# Interface changes in a minibinder against an Arthrobacter DUF402 protein

The target was a DUF402 domain-containing protein from Arthrobacter.

Target sequence: MRNRKWNGEPHWVVPGDYLGEDRFGHWISQPTGSFVAKPAVAFYAASDALVMIPHDGHHVVTFFDELHPKKVEIYVDIVSDIRWQQLAAGIGYEVTLIDMDLDVIRTFDERGTWIDDEDEFAEHQVAMNYPAWAISATQTECNRIYSAVKDRVPPFDGTADDWFRKARP

Starting binder sequence: NFDDVLFLVIAVDPWGNIILVAARGKDLKKVLEEYKDTDIVVVPAEEKDGKAHFRANHVFKGKKYYAEIVTDLDDNKLSHKLVEL

The two are predicted to dock like this:
């Protein structure tokens, strides 16, 4: 998964192993120790994760297990322009997208569900000249996802448990 | 000149991941301040052929690893090779 910002700047490049698809979307495994990088910055993933690329919508969902160091259960990036591309030379497939700053987070602990990076979203609207339709679409999707995650609407209802079992040898 | 030396800063991010930040000496204070509440390791680069090489031992899930981190000096693209010890 290759992220960019609205102005075309490179963002996180996230590796993963394709697991399959269901009615919600495509499911990708990101095991502990996965190397996630952007220019000048990288991290090794501290826990197992699943990424779901939806068939419909302007978001990408990351599910964590209970071993996550900060007890994050669900991390939803609000995005635009989700595209699948076959990589050259038989390397596989890449999904590309534009990160729109807003995130929806749910934890396993009592912190619950919230929207993150609203200040970053406000800054980038000016700095990267977001058109009004993109601002509105991003806010609408973020609010829709917030309600779905908070209310445990599928796939935020434990659907990921079966996929975690498939990802583990 | 210290300000032009490339360093790799190894720390822990707010999510508990082991984070690697490539920074020139002029920016090093800012990076160290950002991660001041974690254990920090700073490794200077060996620069060759438009690339910077860093060597570090790593502990991950209780296992020891040898890491070779390479960054492209033109675009700061990071790549890695991690070997379990």
């Amino acid at each position: 998964m290759r992220n960019r910002k609205w102005n075309g700047e490179p963002h996180w490049v996230v590796p993963g192993d394709y697991l399959g698809e269901d009615r919600f979307g495509h499911w990708i495994s990101q095991p502990t120790g996965s190397f996630v990088a952007k220019p000048a910055v990288a991290f090794y993933a501290a826990s197992d994760a699943l990424v779901m690329i939806p068939h419909d919508g302007h978001h990408v969902v990351t599910f964590f297990d209970e071993l996550h160091p900060k007890k994050v259960e669900i991390y939803v990036d609000i995005v635009s322009d989700i595209r699948w591309q076959q990589l050259a030379a038989g390397i596989g497939y890449e999904v590309t997208l534009i990160d729109m700053d807003l995130d929806v987070i749910r934890t396993f602990d009592e912190r619950g569900t919230w929207i993150d990076d609203e200040d970053e979203f406000a800054e980038h609207q000016v700095a990267m000249n977001y058109p009004a339709w993109a601002i509105s679409a991003t806010q609408t999707e973020c609010n829709r996802i917030y309600s779905a995650v908070k209310d445990r609407v599928p796939p935020f209802d434990g659907t990921a448990d079966d996929w975690f079992r498939k990802a583990r040898p | 000149n210290f300000d032009d030396v490339l360093f790799l800063v190894i720390a822990v991010d707010p999510w508990g991941n082991i984070i690697l930040v490539a920074a020139r000496g002029k920016d090093l204070k800012k990076v160290l301040e950002e991660y001041k509440d974690t254990d920090i390791v700073v490794v200077p680069a060996e620069e060759k052929d438009g690339k910077a090489h860093f060597r570090a031992n790593h502990v991950f899930k209780g296992k020891k690893y040898y890491a070779e981190i390479v960054t492209d000096l033109d675009d700061n693209k990071l790549s890695h090779k991690l070997v379990e010890l």

All structures and shifts in binding were computed for each mutant rather than measured.

## P14R

Binder loop residue P14 only grazed target K70. The P14R mutant was predicted to be a much weaker hit than its parent, the starting design, and could not be placed reliably on the target. Losing proline's rigidity or adding positive charge near a lysine may have been responsible.

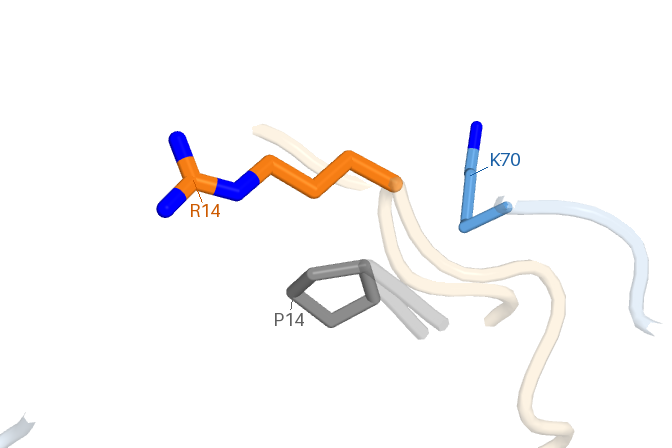
P14R beside target K70, with the old side chain gray, the new one orange and target residues blue. In every panel, a dashed line is a polar contact in that particular model; the discussion ignores those that don't recur across predictions.

## W15G

Binder W15, in the same loop, rested against target V72, Y75 and I105. Predicted affinity for W15G was severely compromised, and no dependable binding mode emerged. Glycine has no side chain, so it probably left this hydrophobic patch uncovered and loosened the loop.

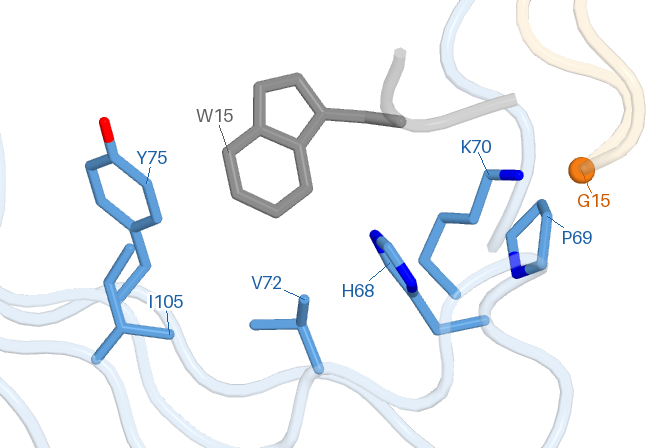
W15G laid onto the parent's pose, with target H68, P69, K70, V72, Y75 and I105.

## I18V

I18, in binder strand 2, formed a backbone-to-backbone hydrogen bond with target Y44. Checked in silico, I18V looked like a downgrade, with an uncertain position on the target. Valine can make the same bond, so the contacts did not explain the loss.

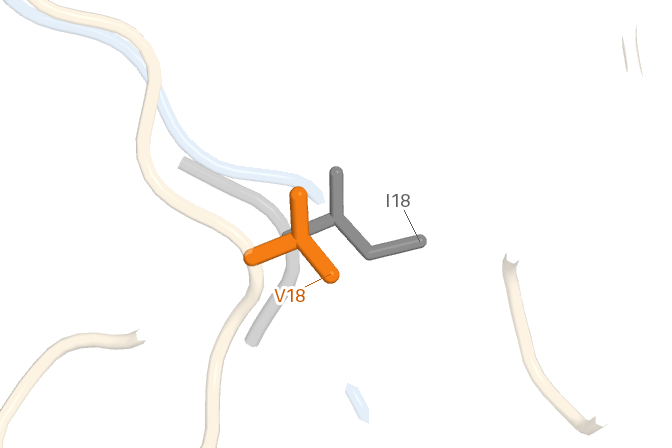
I18V, with no target residue near enough to be drawn.

## V21A

Further along strand 2, binder V21 lay against target V41. The V21A change was predicted to hurt binding badly and gave no trustworthy complex. Alanine was probably too short to maintain this nonpolar contact.

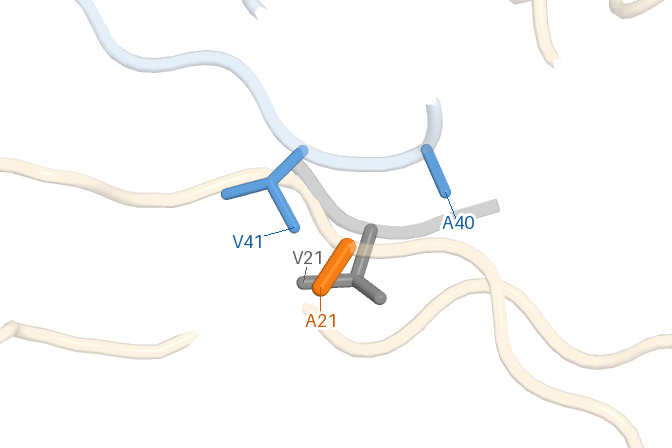
V21A with target A40 and V41.

## L20F

Binder L20, also in strand 2, paired its backbone with target A42 and packed against A42 and Y44. The L20F mutant was a weaker predicted hit than the parent, and its placement was unresolved. A rigid ring may have fitted this space less well than leucine.

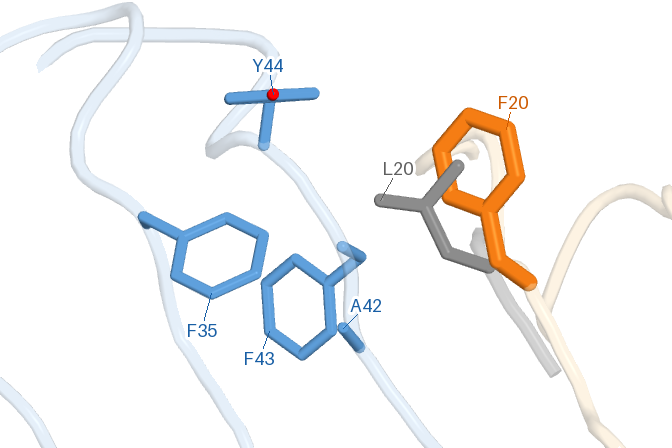
L20F with target F35, A42, F43 and Y44.

## L20Y

L20Y replaced the same binder leucine, beside target A42 and Y44, with tyrosine. Computed affinity was heavily compromised, again without a reliable pose. Both aromatic residues may have been too bulky, with the hydroxyl perhaps adding the cost of burying a polar group.

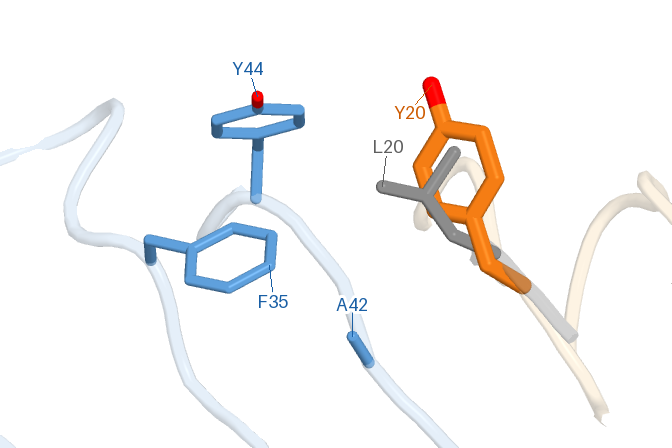
L20Y with target F35, A42 and Y44.

## N76H

Binder loop residue N76 touched target P39 and A40 and shared a backbone hydrogen bond with A40. In silico, N76H looked like a major downgrade, leaving the complex poorly defined. The larger imidazole may have disturbed the close approach of the two loops.

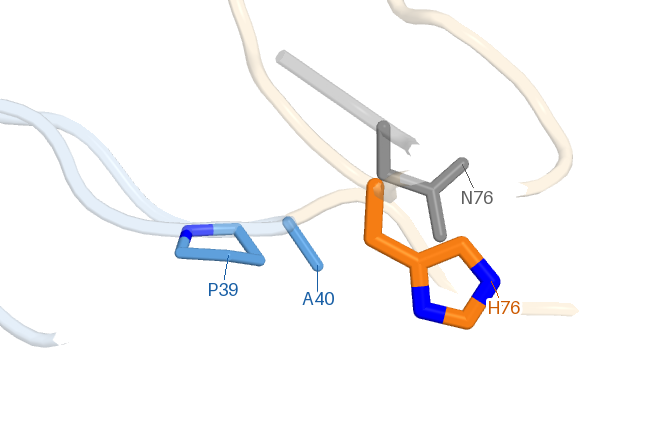
N76H with target P39 and A40.

## N17E

In strand 2, binder N17 leaned on target F43 and hydrogen-bonded to the backbone of A46. The N17E change was expected to hurt binding greatly, and no credible pose was found. Unlike asparagine, glutamate's charged side chain cannot donate a hydrogen bond, and it may have been costly to desolvate beside F43.

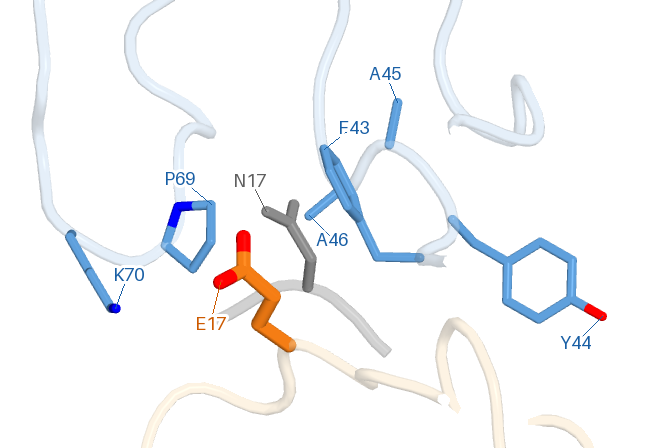
N17E with target F43, Y44, A45, A46, P69 and K70.

## P14R + K77I

This mutant altered two binder loops: P14 lay marginally against target K70, and K77 had no persistent target contact. It was predicted to be a stronger hit than the parent, and both changes were carried forward.

R14 formed a salt bridge with target D116, and I77 packed against target F35. Binder D75 gained packing and a backbone hydrogen bond with target A40, while binder F60 stopped packing against target T32 and G33, as did binder K61 against T32. Since P14R alone had fared badly, the hydrophobic contact from I77 may have stabilized an arrangement in which arginine could reach D116. K77I was not tested alone.

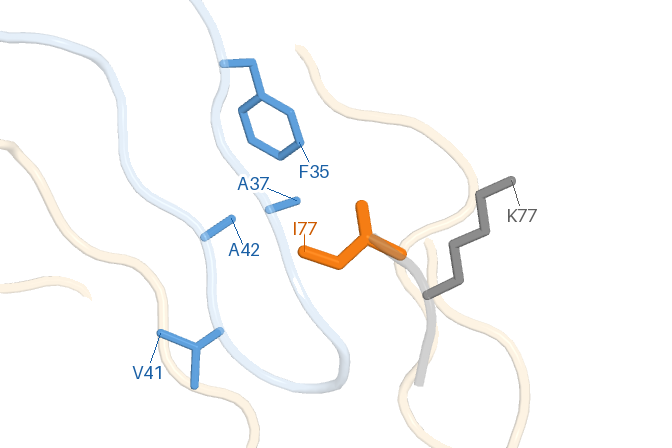
K77I with target F35, A37, V41 and A42.

## W15F

In the new parent, binder W15 still covered target V72, Y75 and I105. Predicted affinity for W15F was essentially unaltered, and tryptophan was retained. F15 kept V72 and Y75 but exchanged I105 for target H68. Together with the glycine result, this suggested that the patch needed a substantial nonpolar group and that a single ring sufficed.

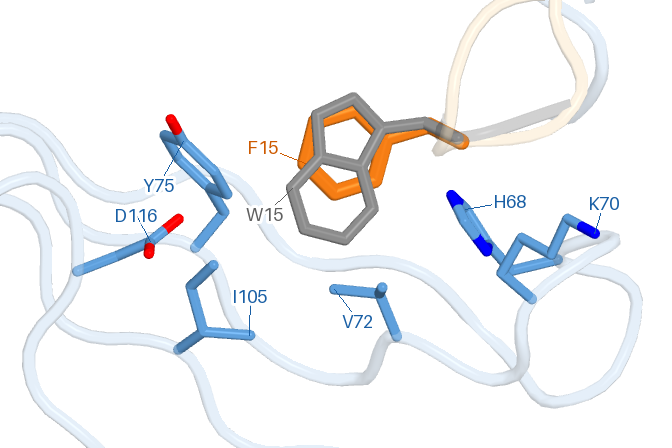
W15F with target H68, K70, V72, Y75, I105 and D116.

## I19T

Binder I19 reached from strand 2 to target V41 and F43. Checked computationally, I19T looked like a steep downgrade and lacked a well-defined binding mode. Threonine keeps the beta branch but is smaller and polar, so it probably covered these hydrophobic neighbours poorly.

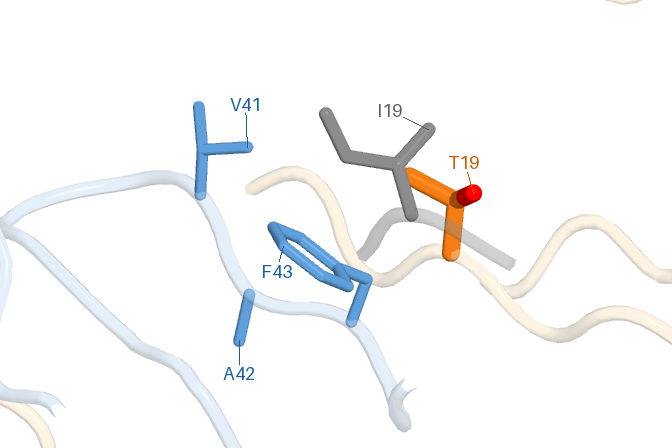
I19T with target V41, A42 and F43.

## V12E

V12, in binder strand 1, made no consistent contact with the target. The V12E change was predicted to help binding, and this mutant became the parent. E12 formed a salt bridge with target K70, so the gain plausibly came from a complementary charge on a longer side chain.

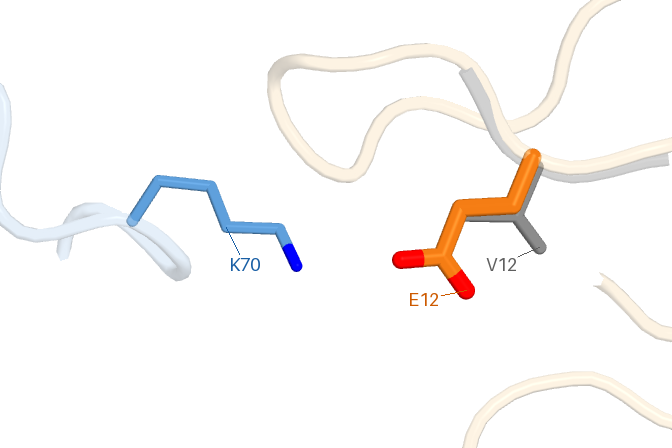
V12E with target K70.

## N17F + V21W

Both changes put aromatic rings into binder strand 2, where N17 had contacted target F43 and the A46 backbone, and V21 had touched target V41. The mutant was modelled as a much weaker hit than the parent.

F17 packed against target F43, A45, A46, H68 and P69 but lacked the hydrogen bond, while W21 stayed on V41. Binder W15 added contacts with target H68 and K70, and binder I19 lost F43. The added bulk may have disrupted the strand's fit despite the wider contacts, although neither change could be blamed individually.

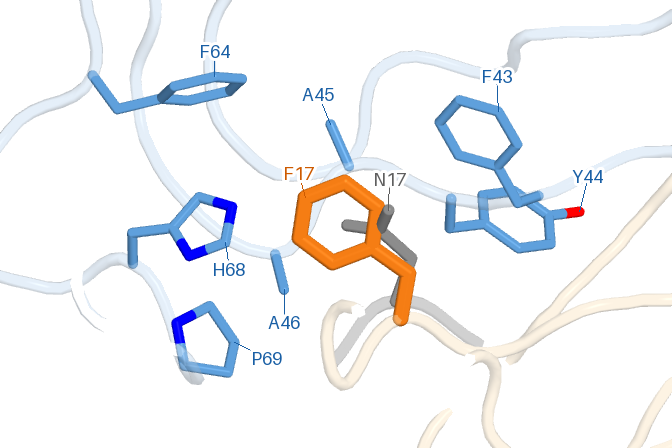
N17F with target F43, Y44, A45, A46, F64, H68 and P69.

## D13L

Binder D13, in strand 1, only brushed target F43. Computed affinity for D13L was sharply compromised, and the binder's placement became uncertain. So slight a contact did not explain the result; aspartate may instead have helped shape the adjoining binder loop.

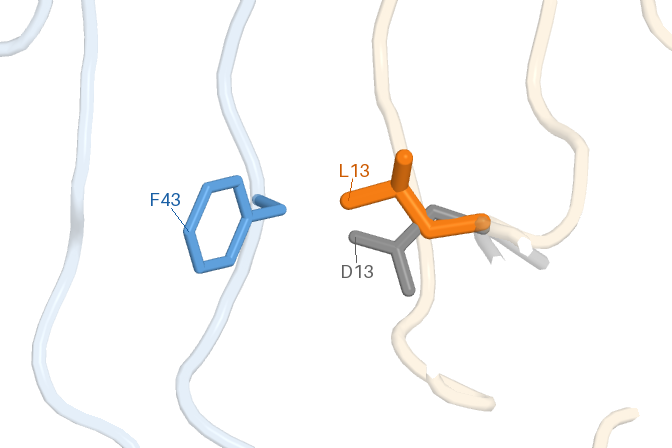
D13L with target F43.

## E12N + D75A

Binder E12 held the salt bridge to target K70, and binder loop residue D75 met target A40 through packing and a backbone hydrogen bond. In silico, E12N + D75A looked about even with the parent, which was kept.

N12 had no lasting target contact, whereas A75 preserved both interactions with A40, suggesting that they did not require a carboxylate. Either the salt bridge was dispensable in this setting or D75A offset its loss.

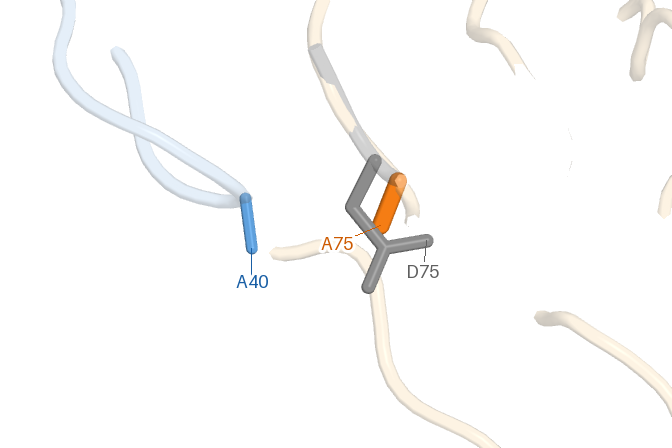
D75A with target A40.

## I19Y

I19Y put tyrosine where the binder's isoleucine had spanned target V41 and F43. The change was predicted to hurt binding severely and yielded no convincing complex. With threonine also disfavored, the site appeared to prefer a medium-sized, wholly nonpolar side chain.

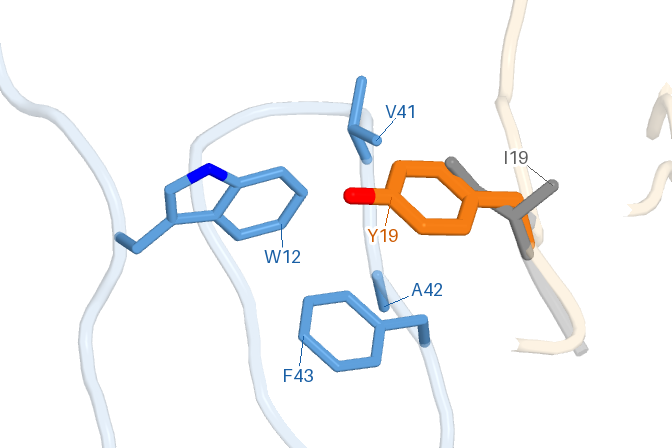
I19Y with target W12, V41, A42 and F43.

## I18M

In the current parent, binder I18 packed against target Y44 as well as pairing with its backbone. The I18M mutant was predicted to be a much stronger hit and was carried forward.

M18 kept the backbone bond but no longer packed against Y44, while binder L20 regained the Y44 contact seen in the starting design. Flexible, unbranched methionine may have let the strand settle more favorably, which would be consistent with the poorer showing of short, branched valine.

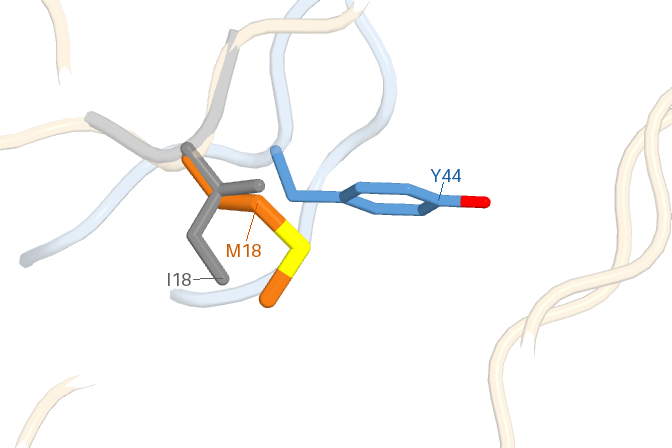
I18M with target Y44.

## V12E + P14R + I18M + K77I

The best design overall combined these four changes. It was predicted to bind far better than the starting design, and its interface was modelled with confidence.

Final binder sequence: NFDDVLFLVIAEDRWGNMILVAARGKDLKKVLEEYKDTDIVVVPAEEKDGKAHFRANHVFKGKKYYAEIVTDLDDNILSHKLVEL

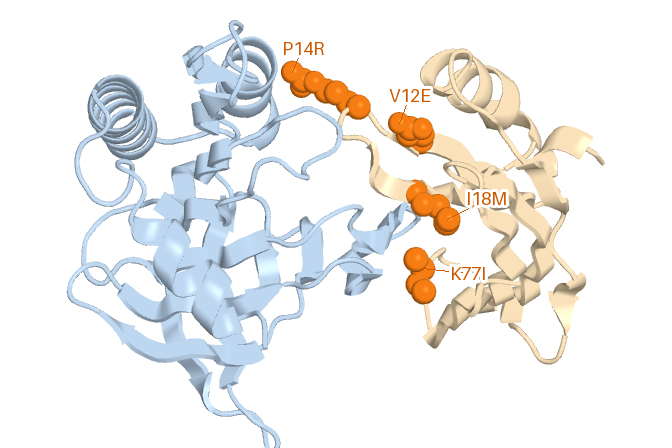
The whole final complex, with the target pale blue, the binder pale orange and side chains that differ from the start as orange spheres.

## What the predictions favored

The predictions favored a binder strand paired with the target backbone, joining binder positions 18, 20 and 22 to target Y44, A42 and A40. Along it, the preferred side chains were a neutral amide at 17, methionine at 18, and moderately sized aliphatic residues at 19, 20 and 21 against target V41, F43 and Y44.

Around this strand, they favored an aromatic residue at binder position 15 against target V72 and Y75, and isoleucine at 77 against target F35 together with arginine at 14 near target D116. Glutamate at 12, opposite target K70, was preferred to valine but was not shown to be essential. Binder position 75 held target A40 as either aspartate or alanine. Binder H80 and L82 also contacted target Y44 but were never varied.

Changes to avoid in the binder, on these predictions, were glycine at 15, glutamate at 17, valine at 18, threonine or tyrosine at 19, aromatic rings at 20 or jointly at 17 and 21, and alanine at 21. D13L, N76H and P14R on its own were also strongly disfavored.